# Substitutions in a minibinder against an archaeal RNA-processing protein

The target, an RNA-processing protein from a Euryarchaeota archaeon, or possibly one domain of it: MLYARISTERIGVLIGPEGATKDRLQKATGTRISVDSASGEVTIDHAEAQDPVLALKARDIVQAMARGFSEDRAFRLLDEDAYFEVLDIKDFAHSKNRVAQIRARLIGTRGKTRRLIEELTGVEVSVWGHTVALIGGTFEMAIAREAVFMLLRGSEHKTVYRFLERKRADLKVYQMGF

The starting 63-residue binder: MIVIEIPENSELLRRLRELGIEPRQIKPGRWIVNTSEARNRPDAYEAMRLILRAIDREDAANQ

In silico complex, binder last:
Amino acid sequence: MLYARISTERIGVLIGPEGATKDRLQKATGTRISVDSASGEVTIDHAEAQDPVLALKARDIVQAMARGFSEDRAFRLLDEDAYFEVLDIKDFAHSKNRVAQIRARLIGTRGKTRRLIEELTGVEVSVWGHTVALIGGTFEMAIAREAVFMLLRGSEHKTVYRFLERKRADLKVYQMGF
Amino acid sequence: MIVIEIPENSELLRRLRELGIEPRQIKPGRWIVNTSEARNRPDAYEAMRLILRAIDREDAANQ
């Protein structure tokens, strides 16, 4: 049995309309998923799962939805190259005020910072509660993670944007398959 | 790809390497594994099932 936790306000995302999202996840991974509405505990029964990789991804997809990703963005984790990473903002802050400041820096005005990282790298970015979560392939994730670390450590947005622009050529070469 | 949390000297890491699957360390105790290298190999597939069981035991212990 694998375990995950999801807040009560996010349970609806995992279940979906008439249970459709949970049914899709169970079918795609060969797992049976139960959600305790009172506690937010999610249990993932993999006893009949034929593919251990898909069973492990089932937990990652649940955790991605718990960290603010939509169904479609979280299901990207079924891609062979994609993986999921969560960074805790509290590791860079010692007060609620500082956490809120860092959250705001990661999102940026009208979400500009988050969107720019997504557009330049192709990595999905979610800021939810006290975490920033990332979904992407290994090459682009290294770039997106460094940009996020720069923001977490207090680097100026101009510095982060210059970093991303310098990496743009490397990302284009990689995406062309060279 | 999957991310796993296991110690640097874990038998599971050593077994993966013996099978030609090279885990990449993200930070101490956290590793990324290229699961596409293992999918069509019965020996590598069995190593991935051992990883699943190890994570299963850790999750149960944290309940």
């Amino acid at each position: 049995m694998l375990y995950a936790r999801i807040s009560t306000e996010r349970i609806g995302v995992l279940i979906g309309p008439e249970g459709a999202t949970k049914d899709r996840l169970q079918k795609a991974t060969g797992t049976r998923i139960s959600v305790d509405s009172a506690s937010g505990e999610v249990t993932i029964d993999h006893a009949e799962a034929q593919d251990p990789v898909l069973a492990l991804k089932a937990r990652d997809i649940v955790q991605a939805m718990a960290r603010g990703f939509s169904e479609d963005r979280a299901f990207r984790l079924l891609d062979e190259d994609a993986y999921f990473e969560v960074l805790d903002i509290k590791d860079f802050a010692h007060s609620k005020n500082r956490v809120a400041q860092i959250r705001a820096r990661l999102i940026g005005t009208r979400g500009k910072t988050r969107r720019l990282i997504e557009e330049l790298t192709g990595v999905e970015v979610s800021v939810w509660g006290h975490t920033v979560a990332l979904i992407g392939g290994t090459f682009e994730m290294a770039i997106a993670r460094e940009a996020v670390f720069m923001l977490l450590r207090g680097s100026e947005h101009k510095t982060v944007y210059r970093f991303l622009e310098r990496k743009r050529a490397d990302l284009k070469v990689y995406q062309m398959g060279f | 790809m999957i991310v796993i949390e296991i110690p640097e000297n874990s038998e599971l890491l050593r077994r993966l390497r013996e099978l030609g699957i090279e885990p990449r360390q993200i930070k101490p105790g956290r590793w990324i594994v290229n699961t596409s290298e293992a999918r069509n190999r019965p020996d590598a597939y069995e190593a991935m099932r051992l990883i699943l069981r190890a994570i299963d035991r850790e999750d149960a212990a944290n309940q």

The binder covers a target helix bearing Pro52, Val53 and Leu56, along with the target's first few residues and the stretch from Glu80 to Tyr83. All structures and binding effects here are computed, not measured.

## Gln63→Thr

Binder Gln63 rests against target Tyr3. Does threonine make a difference?

Predicted affinity is essentially unchanged, so the starting design remains the running best. Threonine keeps the contact, suggesting that this terminal position is undemanding.

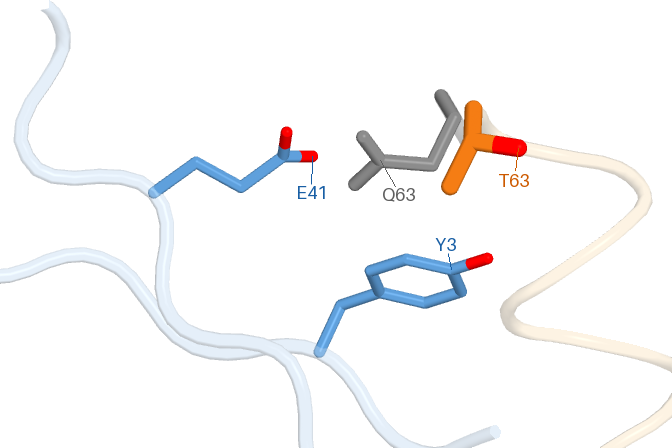
Gln63→Thr near target Tyr3 and Glu41, with the old side chain gray, the new one orange and target residues blue. These views use one predicted model apiece and draw its polar contacts as dashes; the text goes by what most predictions agree on, which may be fewer bonds.

## Leu52→Glu

Binder Leu52 nestles among target Leu2, His46, Pro52 and Leu56. How does glutamate fare there?

The variant underperforms in silico, and no reliable binding pose emerges. Burying a charge in this largely nonpolar patch is probably costly.

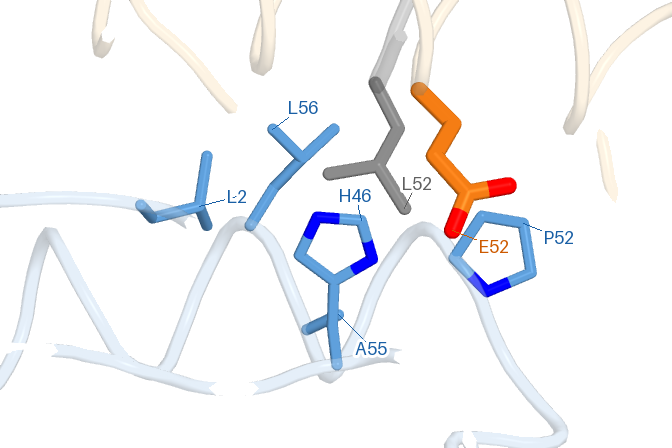
Leu52→Glu, overlaid on the earlier pose, with target Leu2, His46, Pro52 and Leu56.

## Thr35→Val

Binder Thr35 sits in a loop against target Val53. What happens when a methyl replaces its hydroxyl?

Predicted affinity is lower, and the binder's placement becomes uncertain. The contacts do not explain this, though the hydroxyl may help shape the loop.

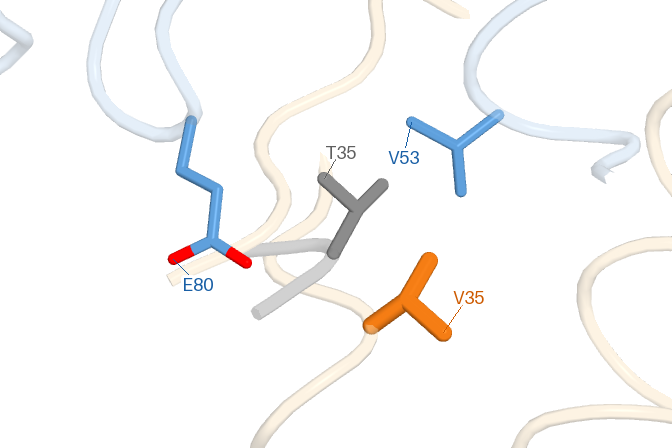
Thr35→Val beside target Val53 and Glu80.

## Lys27→Leu + Asp59→Asn

Binder Lys27 has no lasting target contact. Asp59 touches target Tyr3, hydrogen-bonds to its backbone and forms a salt bridge with target Arg59. What does removing both charges do?

The pair outperforms the start in silico and becomes the running best. Leu27 meets target Phe149, while Asn59 still touches Tyr3 but bonds to the backbone of target Met1. Binder Arg30 gains a hydrogen bond to the target's Val86 backbone, and binder Leu52 reaches target Ala55, though Gln63 leaves Tyr3. New nonpolar contact may outweigh the lost salt bridge, but neither substitution can be credited alone.

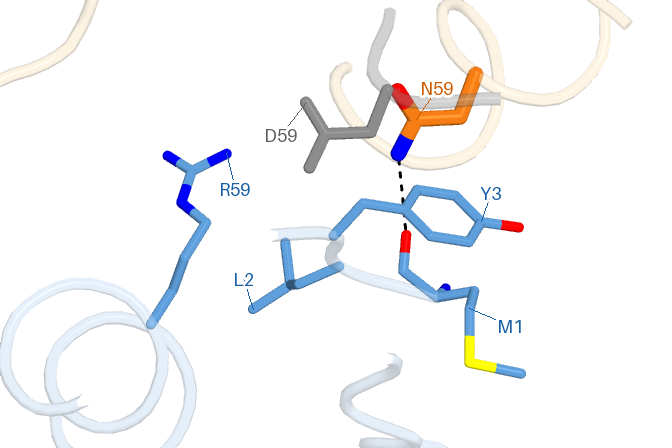
Asp59→Asn with target Met1, Tyr3 and Arg59.

## Asn59→Gln

Binder Asn59 bonds to the target's Met1 backbone and touches Tyr3. What does one more methylene change?

This variant is expected to be a stronger binder and is carried forward. Gln59 lies against target Leu2 and Tyr3 and bonds to the Tyr3 backbone. Its extra reach seems to combine packing with a well-placed hydrogen bond.

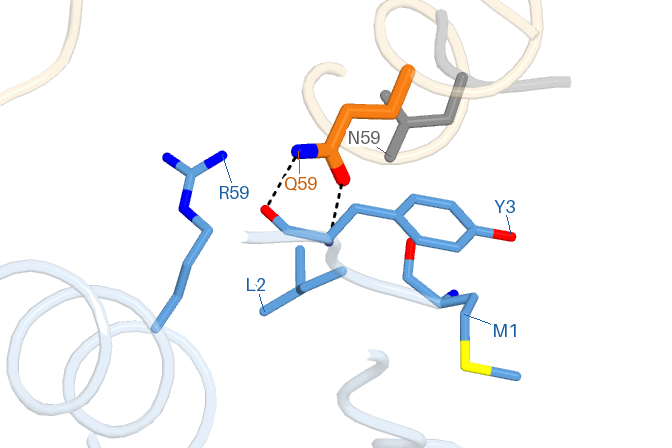
Asn59→Gln with target Met1, Leu2 and Tyr3.

## Ile2→Phe

Binder Ile2 leans on target Leu56. How does an aromatic ring compare?

Predicted affinity is much lower. Phe2 still touches Leu56, but binder Met1, Leu52 and Ile55 lose contact with target Asp81, Ala55 and Arg59, respectively. The bulkier ring may shift the binder's seating.

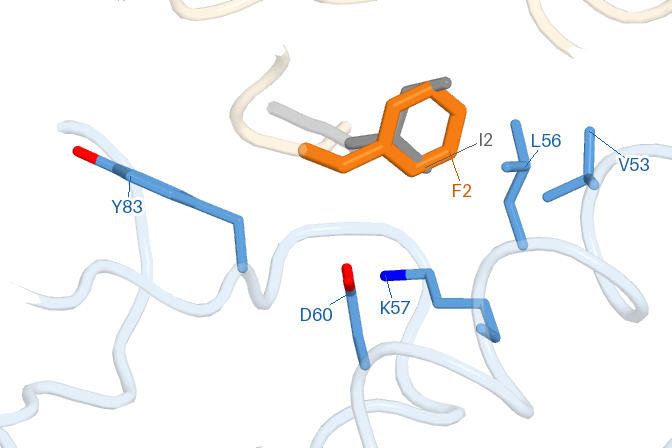
Ile2→Phe near target Val53, Leu56 and Lys57.

## Leu27→Val + Ala38→Pro

Binder Leu27 contacts target Phe149, and Ala38 just grazes target Val53. What follows from shortening one and making the other rigid?

The variant badly underperforms in silico and has no dependable pose. Valine may fall short of Phe149, or proline may distort the loop; the trial cannot separate the two.

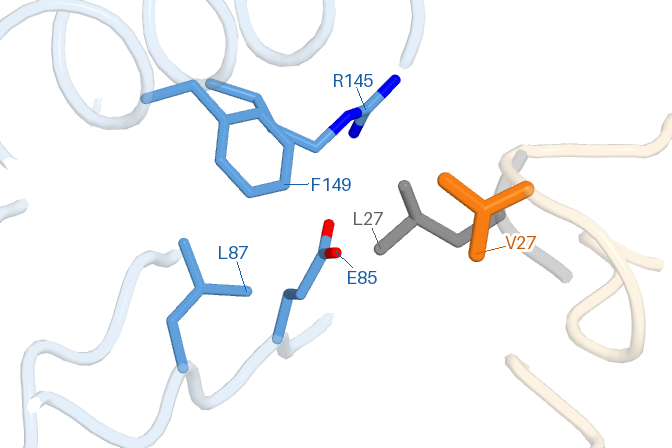
Leu27→Val near target Arg145 and Phe149.

## Gln59→Ile

Binder Gln59 touches target Leu2 and Tyr3 and bonds to the latter's backbone. How does a purely nonpolar side chain do?

A much weaker binder is expected, with no trustworthy pose. Isoleucine cannot make the side-chain hydrogen bond, and its branching near the backbone may suit the helix less well.

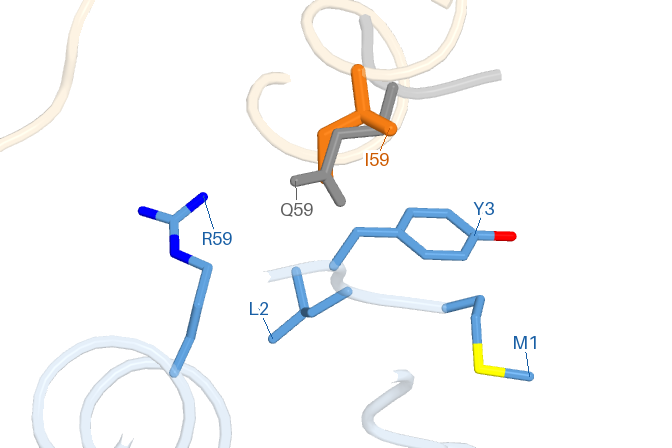
Gln59→Ile with target Leu2 and Tyr3.

## Ala54→Val

Binder Ala54 lies in the second helix and makes no consistent target contact. Does its size matter?

Predicted affinity is higher, making this the running best. Val54 has no consistent target contact either, and binder Ile55 loses touch with target Arg59. The contacts leave the gain unexplained; better packing within the binder is one possibility.

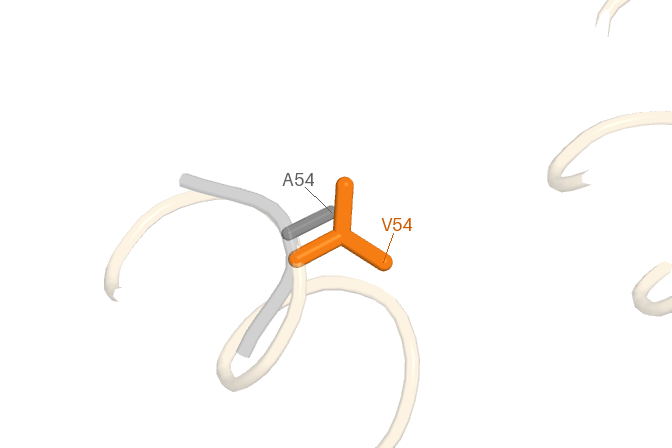
Ala54→Val, with no target residue close enough to draw.

## Ile32→Leu + Ala38→Val

Binder Ile32 rests on target Tyr83, while Ala38 brushes target Val53. What comes of reshaping both?

The pair underperforms in silico by a wide margin. Leu32 keeps Tyr83, Val38 makes no persistent target contact, and binder Ile2 picks up target Lys57. These small shifts do not explain the loss. Both variants that enlarge Ala38 fare poorly, hinting at limited room, but each carries another substitution.

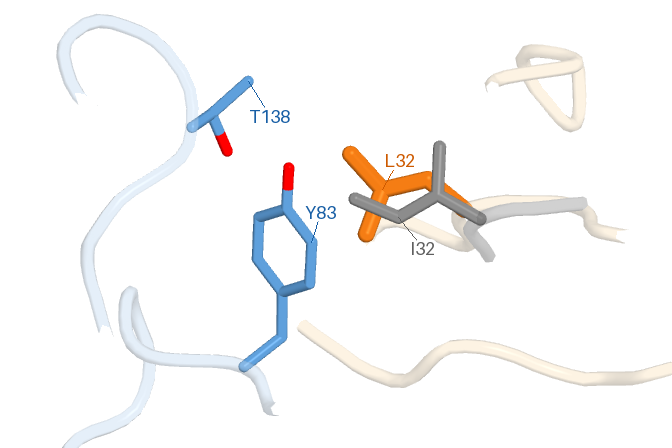
Ile32→Leu with target Tyr83 and Thr138.

## Arg30→Met + Gln59→Trp

Binder Arg30 bonds to the target's Val86 backbone, and Gln59 to its Tyr3 backbone while touching Leu2 and Tyr3. How do more hydrophobic replacements compare?

Predicted affinity is far lower. Met30 lies against target Glu85, and Trp59 retains only the packing on Tyr3. Both hydrogen bonds disappear, probably at a cost, although their shares are unknown.

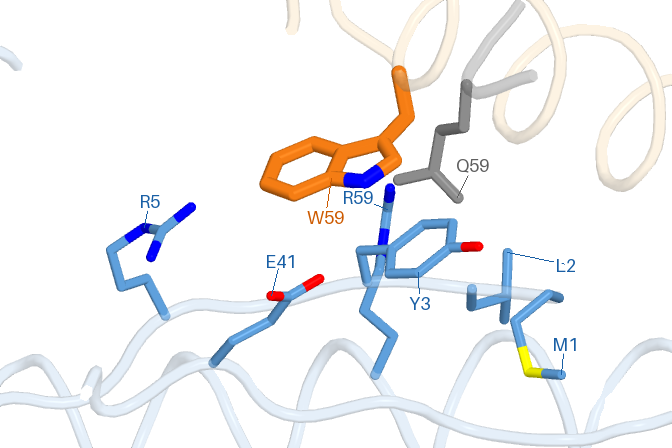
Gln59→Trp near target Leu2, Tyr3 and Arg59.

## Ile2→Phe with Val54 present

Binder Ile2 still sits against target Leu56. How does phenylalanine behave in the current running best?

Again, the variant is expected to be a far weaker binder. Phe2 touches target Val53, Leu56 and Lys57, and binder Ser36 bonds to target Glu80. However, binder Tyr45 and Arg49 lose their hydrogen bonds to the target backbone at Gln50 and Ala49. The ring apparently gains local contact by unsettling the fit elsewhere.

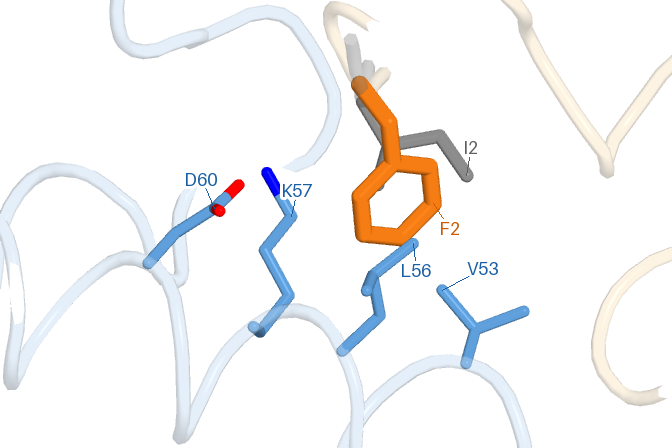
Ile2→Phe with target Val53, Leu56 and Lys57.

## Ile26→Gly

Binder Ile26, in the second strand, lies against target Arg145. What does removing its side chain do?

The design underperforms sharply in silico. Gly26 only skims target Glu85, though binder Leu27 gains target Leu87. Glycine gives up the Arg145 contact and probably loosens the strand.

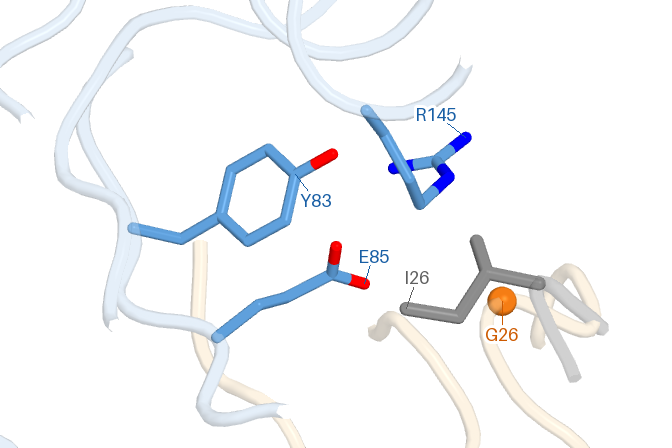
Ile26→Gly near target Glu85 and Arg145.

## Ile32→Leu + Asp56→Glu

Binder Ile32 contacts target Tyr83. Asp56 touches target Met1 and His46, hydrogen-bonding to the Met1 backbone and to His46. What do two conservative substitutions bring?

Together they outperform the running best in silico and are kept. Leu32 stays on Tyr83, and Glu56 preserves both hydrogen bonds but no longer packs against His46. The longer acid may bond more comfortably, though neither substitution is tested alone. Leucine is evidently acceptable here, which casts more suspicion on Val38 in the earlier pair.

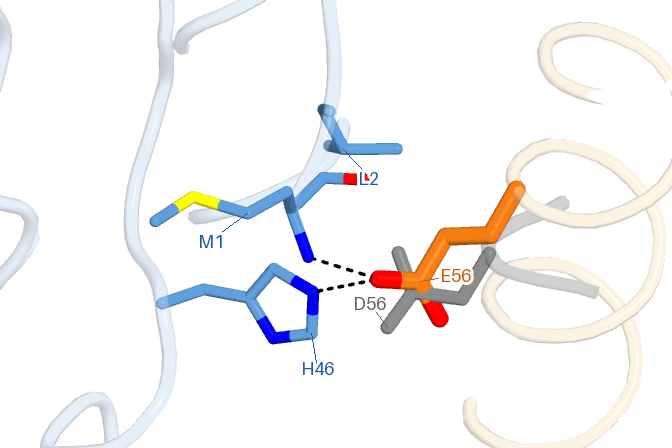
Asp56→Glu with target Met1 and His46.

## Val3→Tyr + Arg49→Lys

Binder Val3 touches target Tyr83, while Arg49 lies on target Pro52 and bonds to the target's Ala49 backbone. How do a larger ring and a different cation fare?

Predicted affinity is much lower. The binder's new Tyr3 touches target Tyr83 and Thr138, and its backbone takes over binder Met1's bond to target Lys57. That methionine trades its packing on target Asp81 and Tyr83 for a backbone bond to Asp81. Lys49 loses the hydrogen bond and hardly reaches Pro52. A shifted first strand, the missing bond, or both could be responsible.

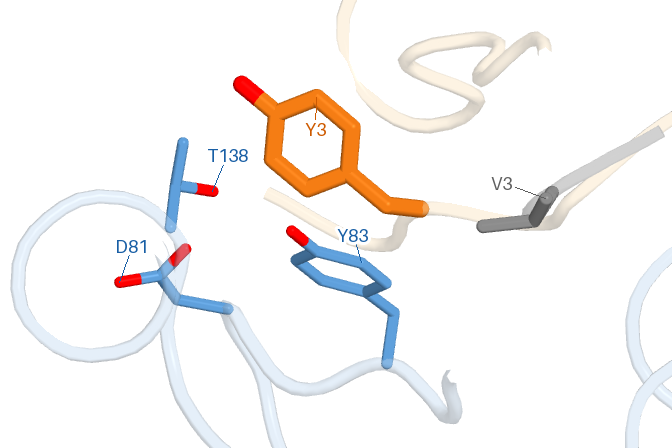
Val3→Tyr near target Asp81, Tyr83 and Thr138, with the old binder overlaid on the new pose.

## What this target wants

The best design carries Lys27→Leu + Ile32→Leu + Ala54→Val + Asp56→Glu + Asp59→Gln and is expected to be a far stronger binder than the start.

Its sequence: MIVIEIPENSELLRRLRELGIEPRQILPGRWLVNTSEARNRPDAYEAMRLILRVIEREQAANQ

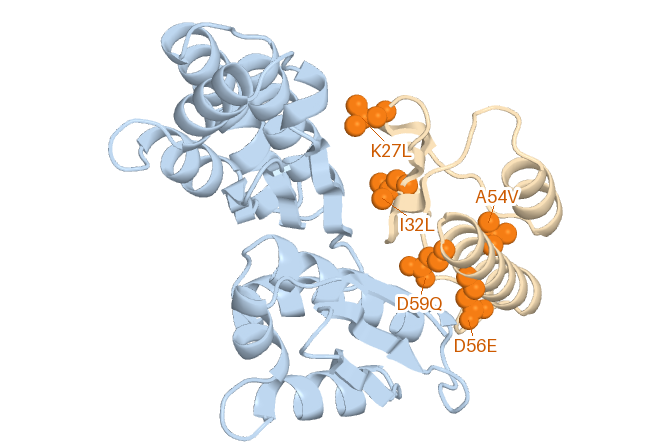
The final complex, with the target pale blue, the binder pale orange and side chains that differ from the start as orange spheres.

The predictions favor aliphatic binder side chains on the target's nonpolar surfaces: Ile2 and Leu52 around Leu56, Val3 and Leu32 on Tyr83, and Ile26 and Leu27 against Arg145 and Phe149. Away from the interface, they prefer valine to alanine at binder position 54.

They also favor polar side chains that reach the target's backbone. Gln59 has the clearest support, while the best design also bonds Arg30 to target Val86, Arg49 to target Ala49 and Glu56 to target Met1.

In the binder, they argue against glutamate at 52, phenylalanine at 2, glycine at 26, valine at 35 and isoleucine at 59. Larger residues at 3 and 38 are suspect, though tried only in pairs.